The starting design is a 91-residue minibinder modelled against a GroES protein from vascular plants, a member of the co-chaperonin family.

Target sequence: MASIASRFTPLLDRVLVEKLVPPAKSVGGVLLPETQKHINAGTVVAVGQGVYNTDGEIVPNLCKVGDKVLLPDWGGVEIKLEDKSYEVFRDKSILAIMSDFE

Starting binder sequence: SEIQEAMEELVRKYREGESFEREISKIAGEKARVYLDFYENELTVIVRRRDTGEILAIIGAIIEEGSEEQAEDFFEALLSVLKAIEDALNQ

Folding the sequences together gives this model.
């Protein structure tokens, strides 16, 4: 059976990002203050074609499949598929495209 | 269009305290069942496989009051997930 995520097609200026797995909660389920500083990041796994301009031409998205990206802390649509976590953002909302995490 | 209008109606009915299971089944097709939950501005949709009960997807977003853009992003993501699930299950 083909993966559900491989069949997801973001529309227009949206991009699908596979997120880094967040750390586990602390003992007792209470989040520690340091966990509030974790960077929201992931890898682009699908991109839409872009948005139409006033002339009806498509302006392509900047993100490409395979890009490592920095994401805002909120504002996206979180999606969990097949035990993996994704988030959908508009291309313009992506904070940065990163060449390397190292 | 028709699916998008059905989703908007279901969110409205959820805020009025009605069950949304039956209304959402029209969108999810015959092989999946969809549940909607709304708590502290967080809208969550859970998609389960009808024959096994397996969770296929969880879609969630924080939708601030009056944010049409966030609502649109949620609806489009949900429709795309439902389509992807239907295609995967019909393979």
């Amino acid at each position: 059976m083909a993966s559900i995520a491989s069949r997801f097609t973001p529309l227009l200026d949206r991009v699908l990002v596979e997120k880094l797995v967040p750390p586990a909660k602390s003992v007792g389920g209470v989040l520690l203050p340091e966990t509030q500083k974790h960077i929201n990041a992931g890898t682009v796994v699908a991109v839409g074609q872009g948005v139409y301009n006033t002339d009806g031409e498509i302006v392509p998205n900047l993100c490409k499949v395979g890009d490592k990206v920095l994401l805002p802390d909120w504002g996206g649509v979180e999606i969990k598929l097949e035990d993996k976590s994704y988030e959908v953002f508009r291309d313009k909302s992506i904070l940065a495209i990163m060449s390397d995490f190292e | 269009s028709e699916i998008q209008e059905a989703m908007e109606e279901l969110v409205r009915k959820y805020r009025e305290g009605e069950s949304f299971e039956r209304e959402i089944s029209k969108i999810a097709g015959e092989k999946a069942r969809v549940y909607l939950d709304f708590y502290e501005n967080e809208l969550t949709v859970i998609v389960r496989r009808r024959d096994t009960g397996e969770i296929l997807a969880i879609i969630g977003a924080i939708i601030e009051e009056g944010s049409e853009e966030q609502a649109e992003d949620f609806f489009e993501a949900l429709l795309s997930v439902l389509k992807a699930i239907e295609d995967a299950l019909n393979q």

All structures and outcomes here are computed predictions, and none has been confirmed by experiment.

The binder's third strand pairs with a target strand, with backbone hydrogen bonds from binder Ile58 and Gly60 to target Lys80 and Glu78. Its third helix lies alongside, placing Ala77, Val81 and Ile85 against a hydrophobic surface formed by target Val77, Ile79, Phe8 and Ile4. Earlier in that helix, binder Glu69, Glu72 and Asp73 form salt bridges with target Arg90, and Asp73 also pairs with target Arg14. Every substitution below is in the binder and is compared with the baseline, the best design at that point.

## Variant 1: glutamate 69 to tyrosine

When glutamate 69 is changed to tyrosine, predicted binding declines sharply. Binder Glu69 rests against target Arg90 and forms a salt bridge with it, whereas the variant has no reliably modelled binding position. Tyrosine can hydrogen bond but lacks the negative charge, which is the likely problem.

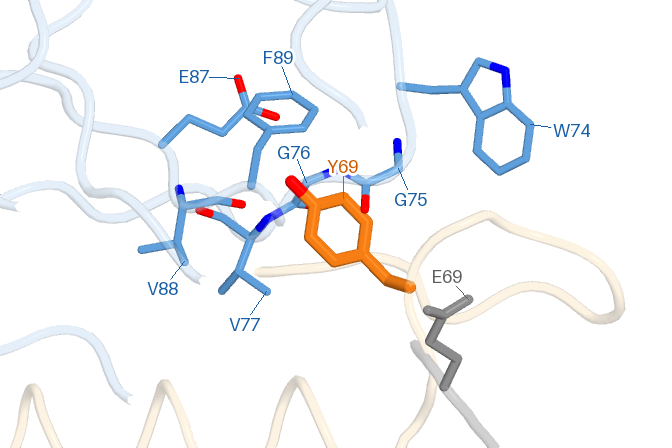
Glutamate 69 (gray) to tyrosine (orange), overlaid on the baseline pose, with target residues in blue, including Trp74, Val77 and Val88. Dashes in these pictures mark polar contacts in a single prediction; only those that persist from model to model count as bonds in the text.

## Variant 2: isoleucine 59 to asparagine

The model says isoleucine 59 to asparagine greatly weakens the interface. Ile59, on the binder's pairing strand, lies against target Ile79, and with asparagine the model cannot settle on a complex. A polar amide is probably a poor partner for this hydrophobic side chain.

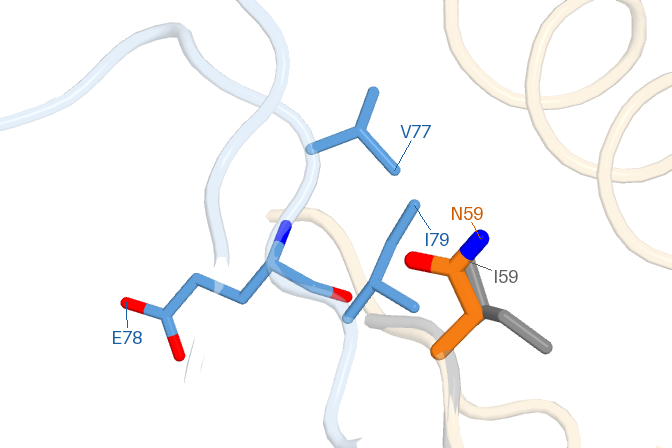
Isoleucine 59 to asparagine, overlaid on the baseline pose beside target Val77, Glu78 and Ile79.

## Variant 3: glutamate 69 to lysine

Glutamate 69 to lysine is flagged for a large predicted loss of affinity. The substitution puts a positive charge where the binder had a salt bridge to target Arg90, and no convincing complex results. Repulsion may add to the cost of losing the acid.

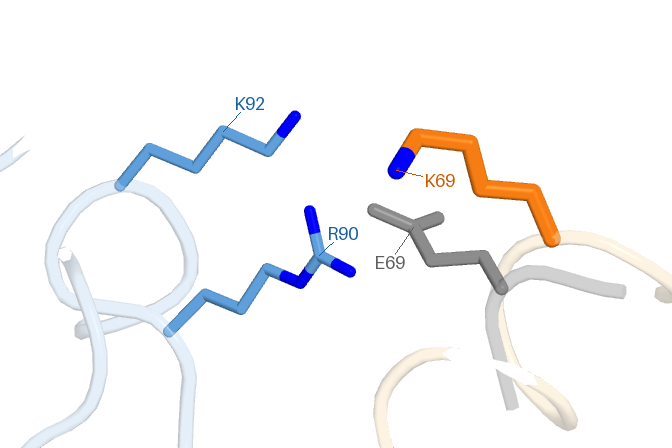
Glutamate 69 to lysine, superimposed on the baseline pose with target Arg90 and Lys92.

## Variant 4: glutamate 69 to phenylalanine

If glutamate 69 becomes phenylalanine, the complex is expected to form far less readily. The binder's placement is again uncertain. Aromatic rings can stack on arginine, but that option apparently does not replace the charge pairing with target Arg90.

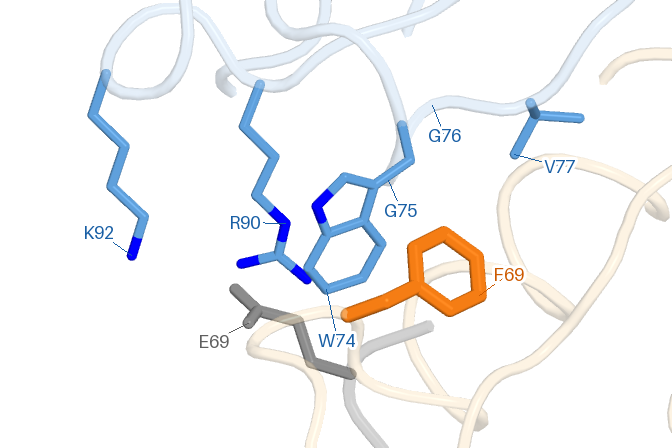
Glutamate 69 to phenylalanine, overlaid on the baseline pose near target Trp74, Arg90 and Lys92.

## Variant 5: isoleucine 58 to glutamine

When isoleucine 58 is changed to glutamine, predicted binding improves. This strand position keeps its backbone hydrogen bond to target Lys80 but stops packing against that residue, and binder Leu56 loses contact with target Ile4. A polar side chain may suit the surroundings of a lysine, though the contacts themselves do not explain the gain. Gln58 is carried into the baseline.

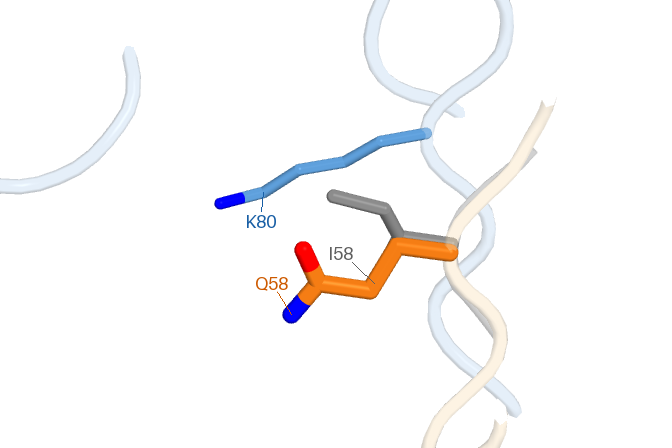
Isoleucine 58 to glutamine, beside target Lys80.

## Variant 6: glycine 60 to asparagine

According to the model, glycine 60 to asparagine leaves the interface about as strong as before. The backbone hydrogen bond to target Glu78 persists, and asparagine adds a hydrogen bond to the same residue. Such bonds compete with water, which may be why this one brings no clear benefit. The baseline keeps Gly60.

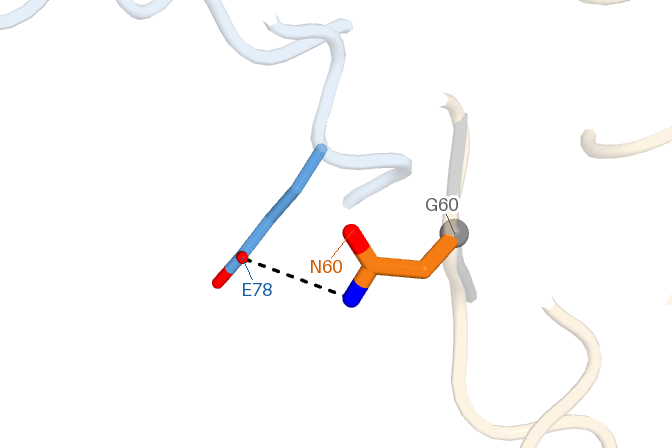
Glycine 60 to asparagine, beside target Glu78.

## Variant 7: alanine 77 to phenylalanine

Alanine 77 to phenylalanine raises a flag for a steep drop in predicted affinity. Binder Ala77 sits midway along the third helix against target Val77, and the variant cannot be placed with confidence. The ring probably needs more room than this close approach allows.

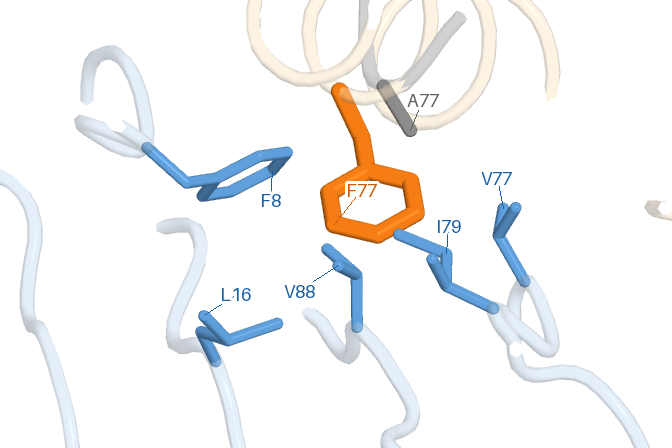
Alanine 77 to phenylalanine, overlaid on the baseline pose among target Phe8, Val77, Ile79 and Val88.

## Variant 8: isoleucine 85 to phenylalanine

If isoleucine 85 becomes phenylalanine, the complex is predicted to form much less readily. Binder Ile85 meets target Ile4 near the end of the third helix, while the variant yields no dependable arrangement. Both side chains are hydrophobic, so the ring's size or flat shape is the likelier cause.

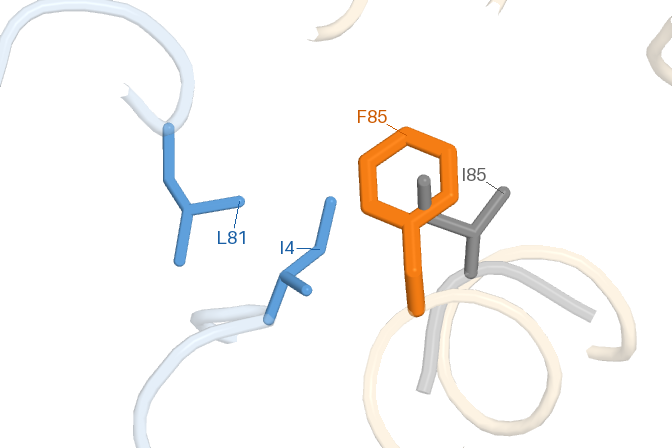
Isoleucine 85 to phenylalanine, superimposed on the baseline pose with target Ile4 and Leu81.

## Variant 9: glutamate 69 to leucine

When glutamate 69 to leucine is introduced, modelled binding falls steeply. In the current baseline, binder Glu69 forms salt bridges with target Arg90 and Lys92. Leucine cannot make them, and the complex becomes poorly defined. Aromatic, basic and aliphatic replacements all fare badly, which points to the missing negative charge as the common cause.

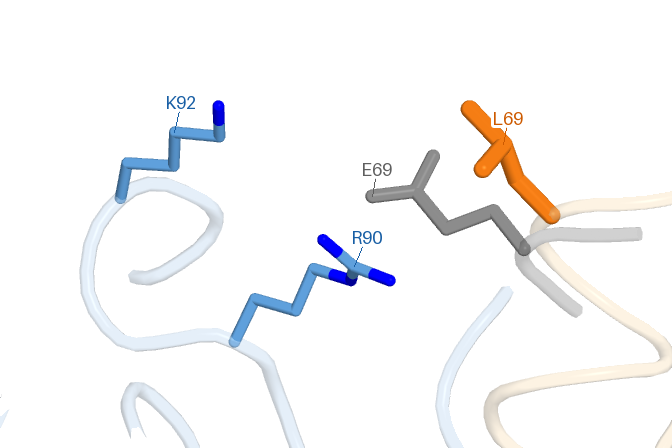
Glutamate 69 to leucine, with target Arg90 and Lys92.

## Variant 10: valine 81 to tryptophan

The model indicates that valine 81 to tryptophan severely weakens the interface. Binder Val81 nestles against target Phe8 and Ile79, but with tryptophan no trustworthy binding mode emerges. The indole is probably too large to fit between the helix and those residues.

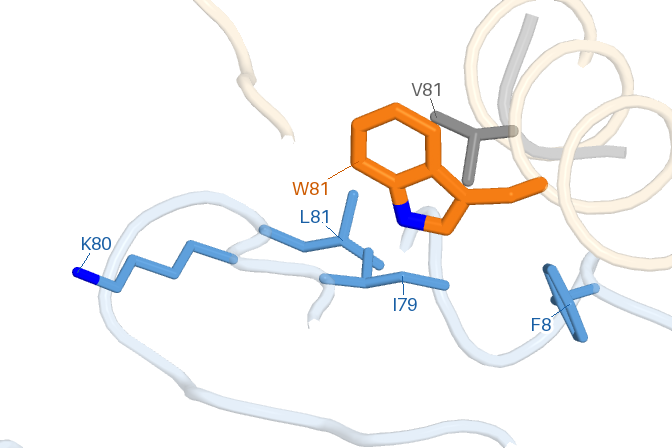
Valine 81 to tryptophan, overlaid on the baseline pose near target Phe8, Ile79 and Leu81.

## Variant 11: alanine 77 to serine

The flag on alanine 77 to serine is a large predicted affinity loss. Alanine's methyl group touches target Val77, and adding a hydroxyl is enough to leave the binder's position unresolved. Bulk is an unlikely explanation here, so the cost more plausibly comes from burying a polar group in hydrophobic surroundings. Serine also favors helices less than alanine does.

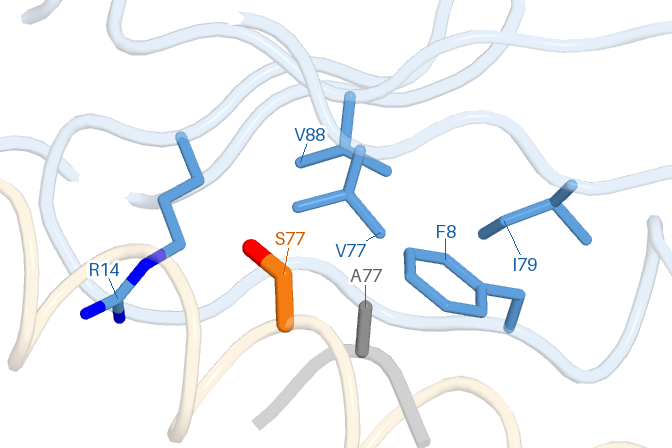
Alanine 77 to serine, superimposed on the baseline pose among target Phe8, Arg14, Val77 and Val88.

## Variant 12: alanine 77 to tryptophan

If alanine 77 becomes tryptophan, the complex is expected to assemble far less readily. The close fit against target Val77 gives way to an uncertain placement. Together with phenylalanine and serine, this suggests that the position needs a side chain that is both small and nonpolar.

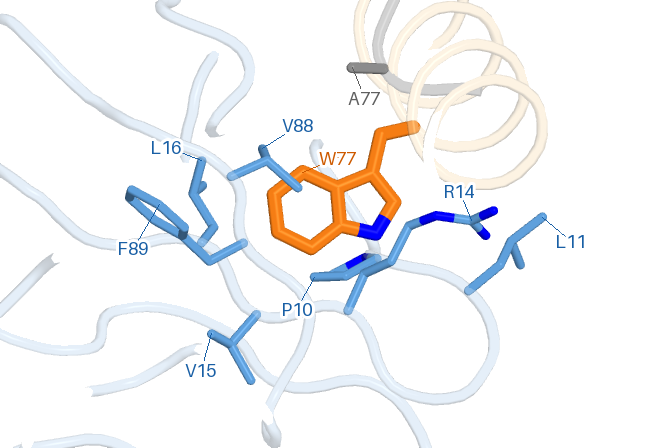
Alanine 77 to tryptophan, overlaid on the baseline pose near target Leu11, Arg14, Leu16 and Val88.

## Variant 13: glutamate 72 to proline

When glutamate 72 is changed to proline, computed binding declines greatly. Binder Glu72 only grazes target Arg14 and Arg90 in this baseline, yet the variant gives no credible complex. Proline lacks a backbone amide hydrogen and may distort the helix between binder Glu69 and Asp73, displacing their salt bridges.

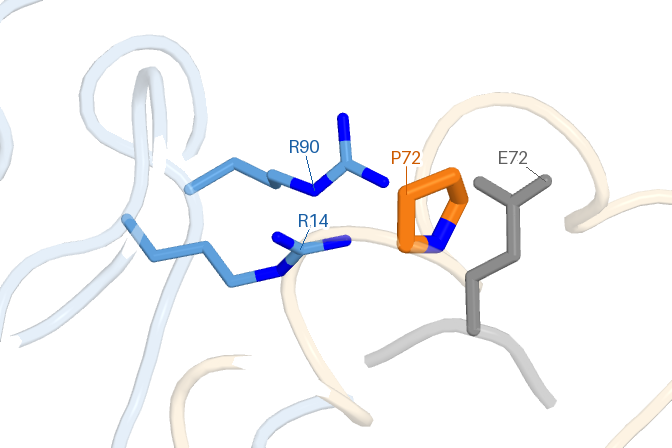
Glutamate 72 to proline, superimposed on the baseline pose with target Arg14 and Arg90.

## Variant 14: aspartate 87 to valine

The model says aspartate 87 to valine weakens the interface. Either residue, late in the binder's third helix, lies against target Arg7, so the contacts offer no clear explanation. Losing a negative charge near the arginine may contribute. The baseline keeps Asp87.

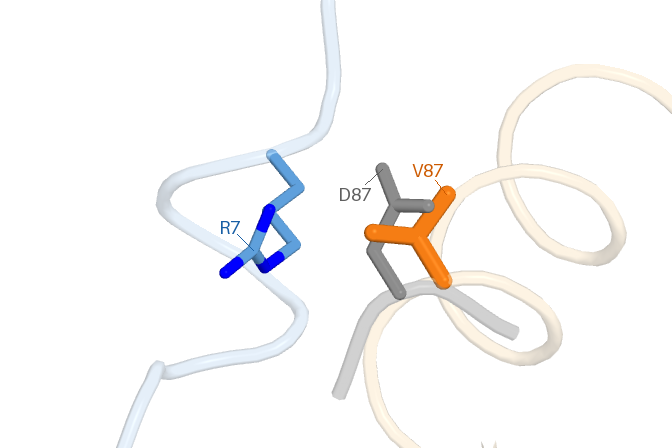
Aspartate 87 to valine, beside target Arg7.

## Variant 15: valine 81 to leucine

Valine 81 to leucine is flagged for a predicted affinity gain. Leucine stays against target Phe8 but gives up valine's contact with target Ile79, while binder Ile59 gains one with target Val77. A modestly longer side chain may let the hydrophobic surfaces settle together without the crowding inferred for tryptophan. Leucine is also a better helix former than valine. Leu81 joins Gln58 in the baseline.

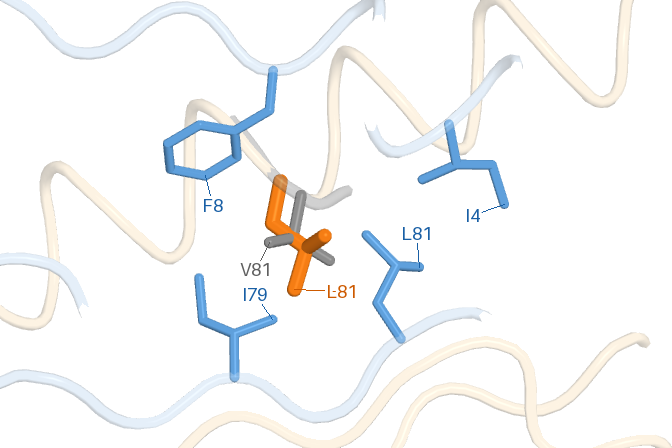
Valine 81 to leucine, among target Ile4, Phe8, Ile79 and Leu81.

## Variant 16: glutamate 76 to serine

If glutamate 76 becomes serine, the complex is predicted to form more readily. Binder Glu76, in the third helix, touches target Leu11 and Arg14, with a hydrogen bond to the former's backbone and a salt bridge to the latter. Serine lets go of Leu11 but still lies against Arg14 and hydrogen bonds to it.

Along the helix, binder Asp73, Ala77 and Ala84 gain packing against target Arg90, Val88 and Phe8 respectively, while binder Glu69 loses its packing against target Arg90. The shorter side chain may let the helix seat better, outweighing the lost salt bridge. Ser76 is carried forward.

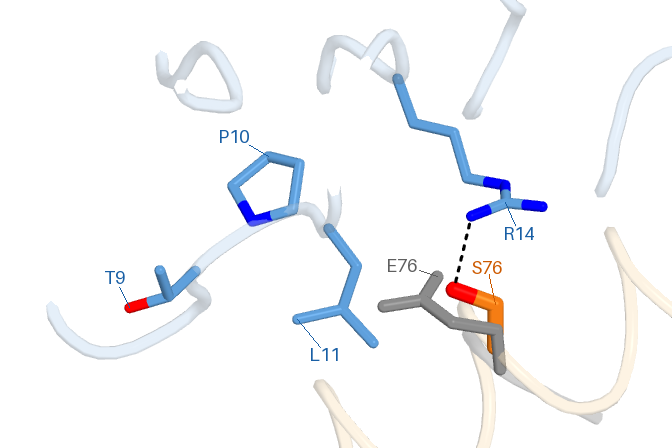
Glutamate 76 to serine, with target Thr9, Pro10, Leu11 and Arg14.

## Variant 17: serine 80 to tyrosine

When serine 80 is changed to tyrosine, predicted binding drops sharply. Binder Ser80 fits against target Phe8 and hydrogen bonds to the backbone of target Thr9, whereas the variant has no well-defined position. Tyrosine carries its hydroxyl much farther from the helix, so it probably forfeits that bond and crowds the target loop. The baseline keeps Ser80.

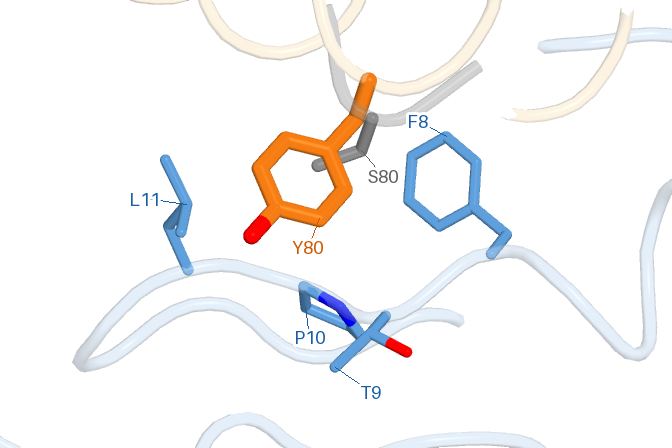
Serine 80 to tyrosine, overlaid on the baseline pose beside target Phe8, Thr9, Pro10 and Leu11.

## The resulting design and the target's preferences

The best design combines isoleucine 58 to glutamine, valine 81 to leucine and glutamate 76 to serine. Its interface is modelled with confidence, and it is predicted to bind far better than the start.

Final binder sequence: SEIQEAMEELVRKYREGESFEREISKIAGEKARVYLDFYENELTVIVRRRDTGEILAQIGAIIEEGSEEQAEDFFSALLSLLKAIEDALNQ

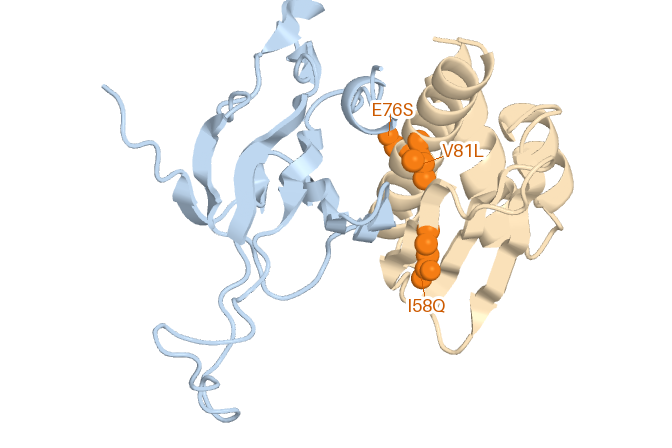
The whole final complex, with the target in pale blue, the binder in pale orange and the side chains that differ from the start as orange spheres.

The predictions favor a binder that pairs a strand with target Glu78 and Lys80 and lays a helix closely beside it. On the binder strand, positions 58 and 60 bond through the backbone and accept polar side chains. Position 59 faces target Val77 and Ile79 and appears to need a hydrophobic one.

On the binder helix, the predictions favor acids facing target Arg14, Arg90 and Lys92. The evidence is strongest for binder Glu69, while Asp73 is supported by its contacts alone. Not every salt bridge is worth keeping, since serine outperforms glutamate at binder position 76. Farther along, the favored binder residues are a small nonpolar alanine at 77, a compact hydrogen-bonding serine at 80, and the medium aliphatic Leu81 and Ile85 against target Phe8, Ile79 and Ile4. Aspartate is preferred to valine at binder position 87.

The binder substitutions to avoid, by these predictions, are those that remove the acid at 69, put a polar group at 59 or 77, place proline in the helix at 72, or bring an aromatic ring to 77, 80, 81 or 85.